The target is precorrin-2 dehydrogenase from Chlorobiales, with the sequence: MVFLPVNIRIDGRKLLFVGGGSIAMHKIQTVERFTGDITVLAPEIDPRLEDKGFTLVWKAYEPSDLEDVVLVYAATGNDELNRRIRDDARARGILVNVVDSRELSDFISPAVLKQDDMTIAVSSDGRNARKSVEWRNRLQDLLDRGEL

The starting design is an 80-residue minibinder: MKYSELSATERLELGEKKLEELFEEMKEELKKVKASKQSRAEYLENEAYRKAMDAWFEVYGGADDFESFLDYLEEFVEEN

In silico complex, binder last:
């Protein structure tokens, strides 16, 4: 599998996380550094998500929930539901991240370093998350020492 | 030395050590979870599984991370 590094414009657009548990929260941690316009949709949503200014929707997923969505994260613990979300998103031309499968995903999350107006993203196409984080942290150390 | 005084690289090394220690402490529980061959939804209800997942994400989160956690857990169980 091959992934192309790009910047996707997200201002004024809906980002949807289907799932309200630990998996969704971990994915949100990177995204919330860029936007607060996050919608979380699940029958049960972790209370830690309630104080962040997100839009919370307590319901089961339905295909109509993809209306006006630019990016969706299929972040439930249910593989069959995640595949259904992926199929529904693709039928609508919406990019999907299936949090437990790079194979099913249209996009993946890099290790992100964000300082001032600069962003550095380190990706192995999901082949080595440990090394991506190591590189990001070495780059952070260089920035902290004024060497980058 | 305080955590706040560590470089990002040093924080990663410390986090990895703590992660290994946590997995070793929960070794028998994690082996039982994997041997049960339950669905992922059922694994997520298991306290040891959730603790392992959360600890892994604290160290490596934001970097293509859940599938890598699954691989890490499988390797750990196979080696122990």
């Amino acid at each position: 599998m091959v992934f192309l590094p790009v910047n996707i414009r997200i201002d004024g657009r809906k980002l949807l996380f289907v799932g309200g548990g630990s998996i969704a929260m971990h994915k949100i941690q990177t995204v919330e550094r860029f936007t607060g316009d996050i919608t979380v949709l699940a029958p049960e949503i972790d209370p830690r998500l309630e104080d962040k200014g997100f839009t919370l929707v307590w319901k089961a997923y339905e295909p109509s929930d993809l209306e006006d969505v630019v990016l969706v994260y299929a972040a439930t613990g249910n593989d069959e539901l995640n595949r259904r979300i992926r199929d529904d998103a693709r039928a609508r031309g919406i990019l999907v991240n299936v949090v437990d499968s790079r194979e099913l995903s249209d996009f993946i999350s890099p290790a992100v370093l964000k300082q001032d107006d600069m962003t550095i993203a380190v990706s192995s196409d999901g082949r080595n998350a440990r090394k991506s984080v190591e590189w990001r942290n070495r780059l952070q150390d260089l920035l902290d020492r004024g060497e980058l | 030395m305080k955590y706040s005084e560590l470089s990002a690289t040093e924080r990663l090394e410390l986090g990895e050590k703590k992660l290994e220690e946590l997995f070793e402490e929960m070794k028998e529980e994690l082996k039982k979870v994997k041997a049960s061959k339950q669905s992922r939804a059922e694994y997520l209800e298991n306290e040891a599984y959730r603790k392992a997942m959360d600890a892994w994400f604290e160290v490596y989160g934001g970097a293509d991370d859940f599938e890598s956690f699954l691989d890490y857990l499988e390797e750990f169980v196979e080696e122990n």

The binder's first helix lies against a helical stretch of the target from V133 to D141, while its third helix meets target H26 and R130. The following loop runs along target strand residues and the adjoining I108 and S109, and the second and fourth helices reach a charged patch around target D100 and R102. No binding measurements enter this account; all structures and outcomes are predicted. Each round modifies the baseline, the best design so far, and only improvements are carried forward.

## Round 1

Introducing A8N, F57S, F66K and E67L greatly decreases predicted affinity. The changes remove aromatic rings from target H26 and I23, along with a salt bridge to target R102. These losses may matter, but the variant cannot be placed reliably.

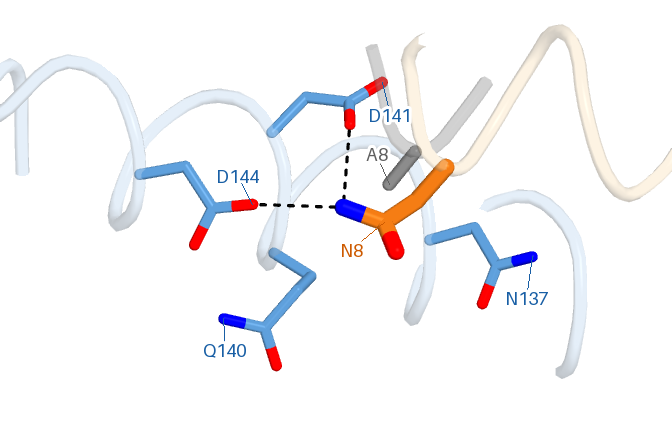
Binder change A8N near target N137, Q140 and D141, with the old side chain gray, the new one orange and target residues blue. In every panel, a dashed line is a polar contact in that particular model; only those that persist from model to model count as bonds in the text.

## Round 2

For E16W with G62Y, the computed verdict is destabilizing for binding. In the binder's first helix, W16 gains packing against target R130, while loop residue Y62 only grazes target Q29 and T30. Losing the flexible glycine may outweigh the added packing.

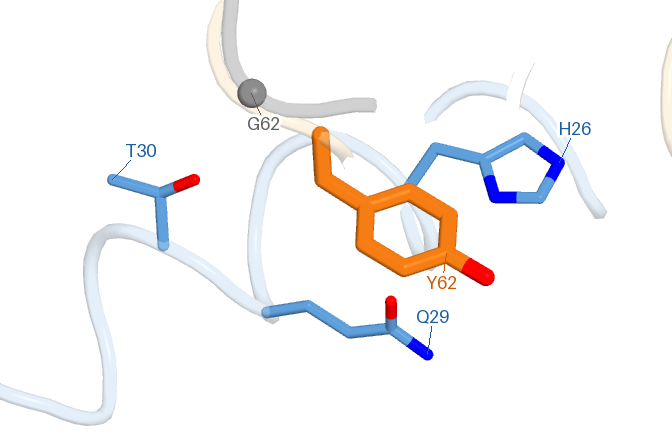
G62Y beside target H26, Q29 and T30.

## Round 3

With T9M and D64E, predicted engagement remains about steady. Binder M9 exchanges a side-chain hydrogen bond to target D141 for packing on E134, N137 and R138. The longer acid at binder position 64 leaves target I108 and S109 for G126, A129 and S132. Gains and losses may cancel.

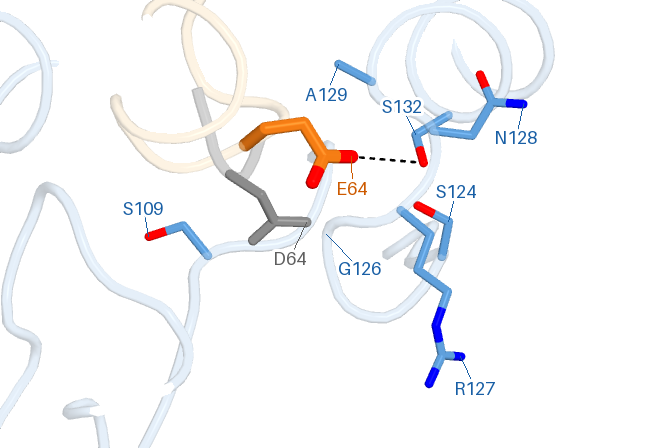
D64E among target S109, G126, A129 and S132.

## Round 4

If F57R, Y60I, D64I and E67K are made, the binder is expected to bind far worse. No dependable complex emerges. Two interface rings disappear, and a positive lysine replaces the acid paired with target R102, plausibly turning attraction into repulsion.

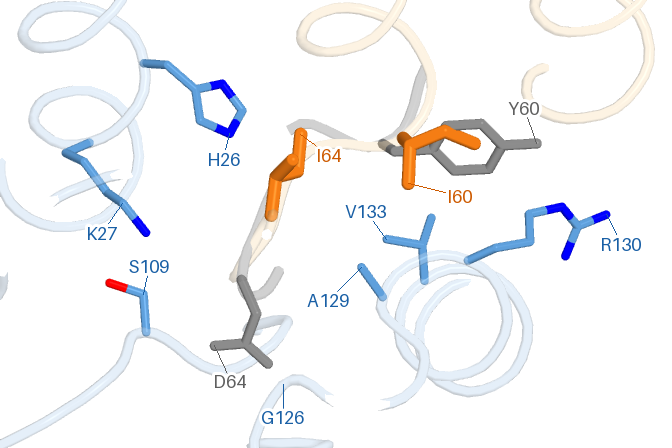
D64I and Y60I with target S109, R130 and V133.

## Round 5

Introducing A8T, R40K, A41S and F66L sharply lowers modelled affinity. Binder K40 retains the salt bridges to target D79 and D100, and binder L66 still meets target I23. Binder T8 and S41 hydrogen-bond to target D141 and G77, respectively. Although binder D64 loses a hydrogen bond to target S109, the contacts do not explain so large a decline.

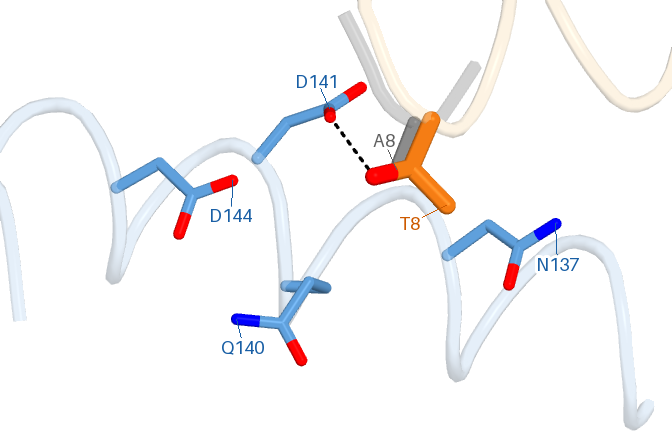
A8T beside target N137, Q140 and D141.

## Round 6

The combination of R40M, M53V, D64M and F66L is computed to be roughly neutral. Binder M40 gives up arginine's salt bridges and rests on target G77, while binder M64 moves to target A129 and R130. Binder V53 makes no lasting contact. New hydrogen bonds, including one between the backbones of binder L66 and target V99, may compensate.

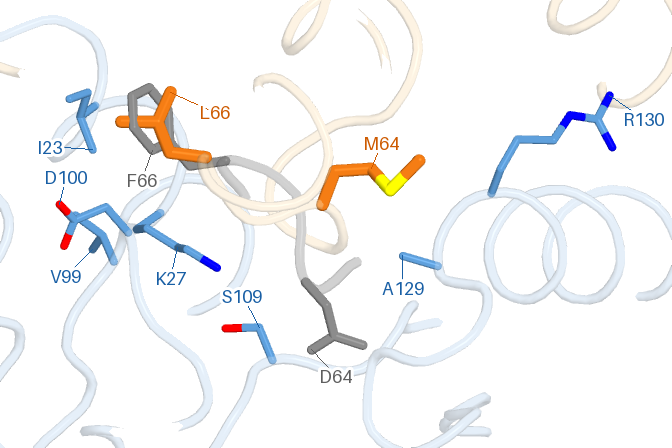
D64M and F66L with target V99, D100, A129 and R130.

## Round 7

With W56M and D65Q, predicted engagement fades markedly. Neither original residue has much contact with the target, yet the binder shifts: its Q65 meets target A129, and its E67 loses both bonds to target R102. The original pair may help shape the third helix and following loop.

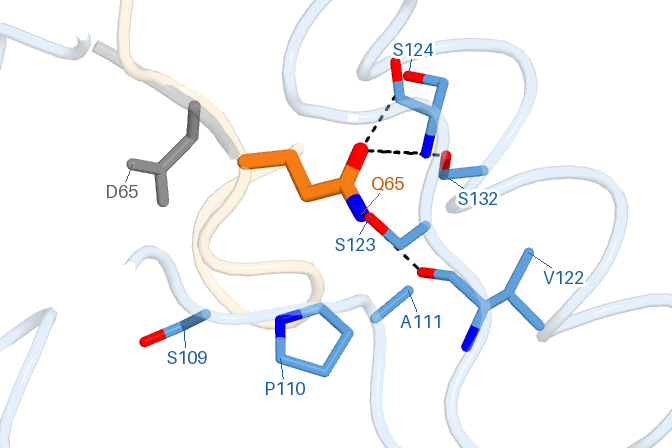
D65Q near target S109, A111 and S132, with the old binder laid onto the new pose.

## Round 8

If T9K and Y60K are made, much weaker binding is predicted, with no clear binding mode. Lysines replace a threonine hydrogen-bonded to target D141 and a ring lying on target R130 and V133. A positive charge beside that arginine is plausibly unfavorable.

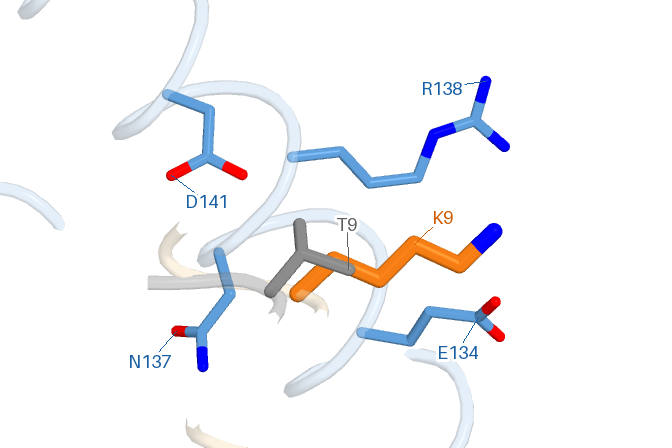
T9K near target E134, N137 and D141, overlaid on the baseline pose.

## Round 9

Introducing Y60M, D64E, F66Y and E67V increases predicted affinity, and this variant becomes the baseline. Binder E64 keeps the backbone pairing with target S109 and takes over the salt bridge to target R102 from binder E67. In the fourth helix, V67 packs along target D100 to R102, and Y66 adds contact with target V99. Binder M60 stays on target R130.

D64E forms no such bridge in round 3, so its contribution probably depends on the accompanying changes.

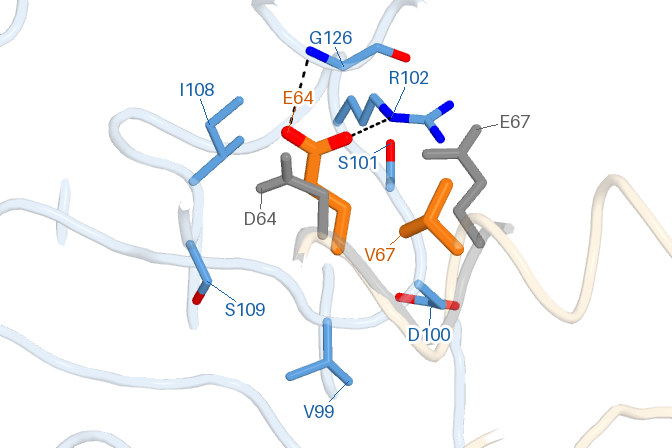
D64E and E67V with target D100, R102, S109 and G126.

## Round 10

For L12I, A41R, F57H and E64F, the computed verdict is strongly destabilizing, and the binder's placement is uncertain. Binder F64 cannot form the salt bridge to target R102, and binder R41 may crowd target G77, which alanine approaches backbone to backbone.

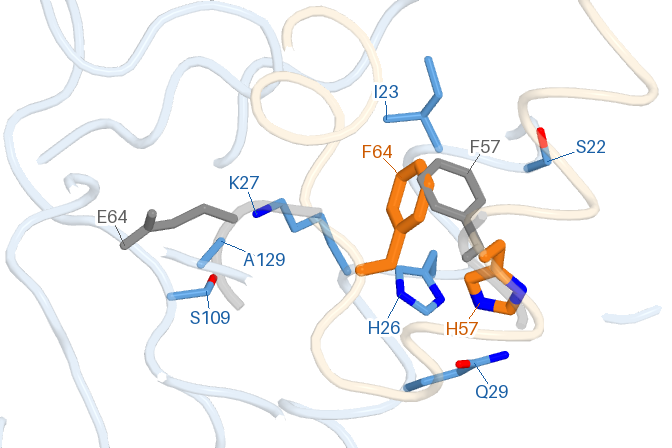
E64F and F57H near target I23, H26 and S109, overlaid on the baseline pose.

## Round 11

With S7N and E64M, modelled engagement falls steeply. Binder N7 gains contact with target D141, but binder M64 abandons target R102, I108, S109 and G126 for A129 and V133. Methionine is tolerated here in round 6, perhaps because binder E67 is then still available to offset target R102.

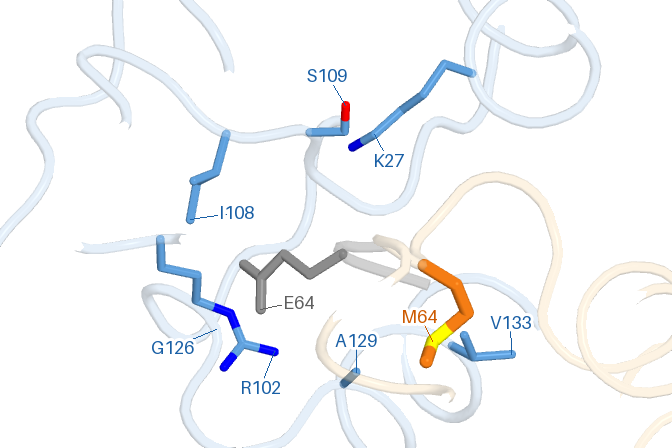
E64M among target R102, S109, A129 and V133.

## Round 12

If E16K, L44F, G61I and D65E are made, the binder is predicted to bind much worse. No trustworthy arrangement results. Binder K16 reverses the charge in a salt bridge with target R130, and isoleucine may strain the loop where binder G61 hydrogen-bonds to target R136.

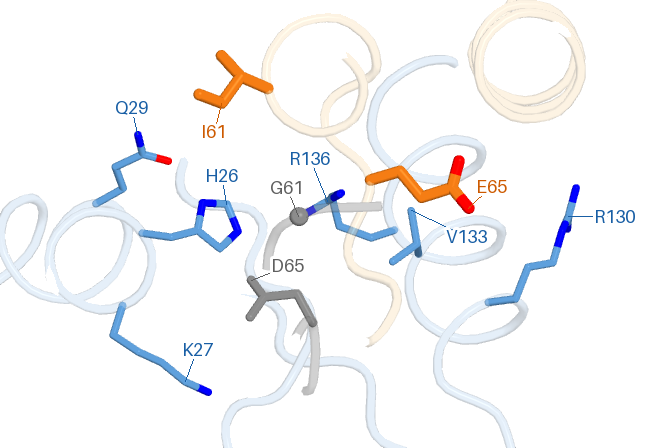
D65E and G61I near target K27, R130 and R136, overlaid on the baseline pose.

## Round 13

Introducing L12H, R40I, E64W and Y66K greatly reduces computed affinity and leaves the complex unresolved. Binder positions 40 and 64 lose their salt-bridging charges, while positions 12 and 66 turn more polar against target V133 and I23. Either kind of change could contribute.

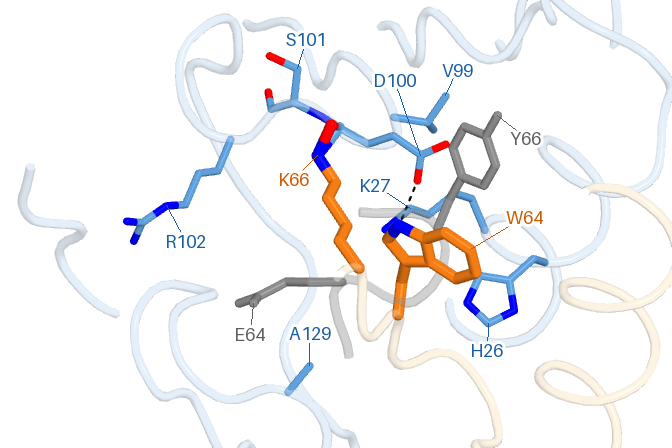
E64W and Y66K with target V99, D100 and R102.

## Round 14

The pairing of A8T and E64G is predicted to be highly destabilizing for binding. Binder T8 adds hydrogen bonds to target N137 and D141, but binder G64 loses the glutamate's hold on target R102, S109 and G126. A loosened loop is a plausible cause, although A8T also appears in the decline of round 5.

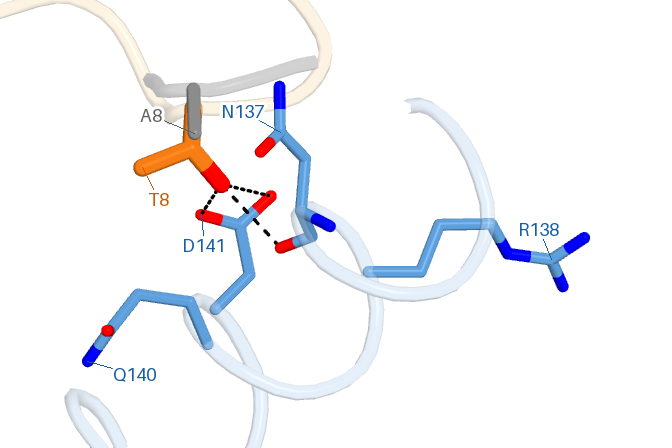
A8T beside target N137, R138 and D141.

## Round 15

With A8D, T9E, E16K and M60F, expected engagement weakens greatly, and no reliable fit is found. On the baseline geometry, two new acids would face target D141, and lysine and phenylalanine would adjoin target R130. Like-charge repulsion is a reasonable explanation.

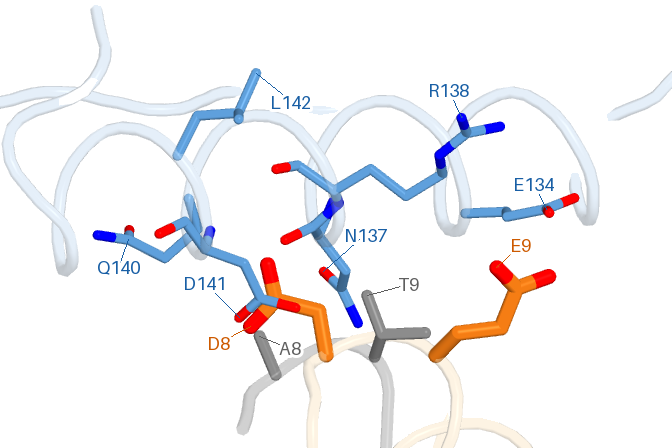
A8D and T9E near target E134, N137 and D141, overlaid on the baseline pose.

## Round 16

If L12F and R40S are made, the binder is predicted to bind better, and both changes join the baseline. The larger ring of binder F12 keeps target V133 and E134 and also reaches R130. Binder S40 surrenders the salt bridges to target D79 and D100 but pairs its backbone with target G77, perhaps because a small residue allows a closer approach. Elsewhere, binder G62 hydrogen-bonds to target A111, and binder D65 bridges to target K27. Neither change is tested alone.

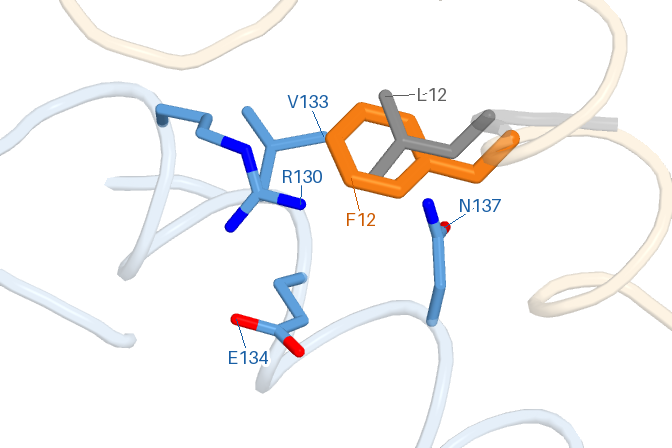
L12F against target R130, V133 and E134.

## Round 17

Introducing S36T, Y43A, M60F and V67L greatly decreases predicted affinity. Binder F60 adds packing on target V133, but binder L67 lacks valine's backbone bond to target V99, and binder L70 leaves target D100. Binder positions 36 and 43 have no persistent target contact, so any effect there is probably indirect.

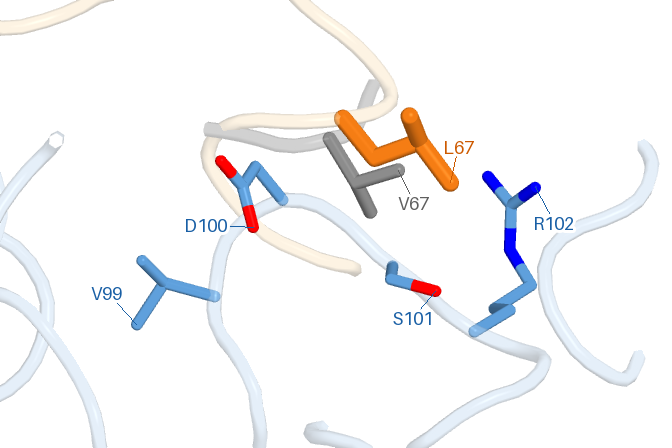
V67L beside target V99, D100 and R102.

## What the predictions favor

The best design comes from round 16. It carries L12F, R40S, Y60M, D64E, F66Y and E67V and is predicted to bind far better than the start, through a confidently modelled interface.

Its sequence is: MKYSELSATERFELGEKKLEELFEEMKEELKKVKASKQSSAEYLENEAYRKAMDAWFEVMGGAEDYVSFLDYLEEFVEEN

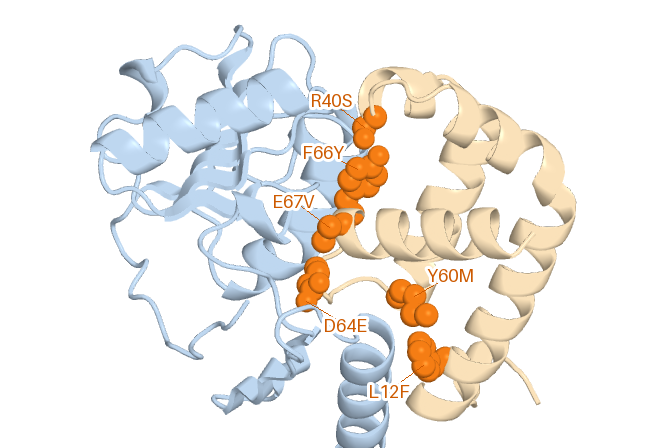
The final complex, with the target pale blue, the binder pale orange and side chains that differ from the start as orange spheres.

Because changes always come in groups, preferences at single positions are inferences. In the binder's first helix, the predictions favor small A8 and T9 beside target D141, a large hydrophobic residue at 12 over target V133, and an acid at 16 facing target R130. Small residues at binder 40 and 41 suit backbone pairing with target G77, while binder F57 and M60 cover target H26 and R130. In the binder's loop, the favored residues are glycines at 61 and 62, aspartate at 65 near target K27, and glutamate at 64 linking target S109 and R102. An aromatic at binder 66 and a compact valine at 67 complete the packing around target I23 and D100.

The predictions disfavor combinations that place positive charge near target R130 or R102, acids near target D141, or lysine at binder 66. They also argue against enlarging the loop glycines or replacing binder E64 once it bridges to target R102.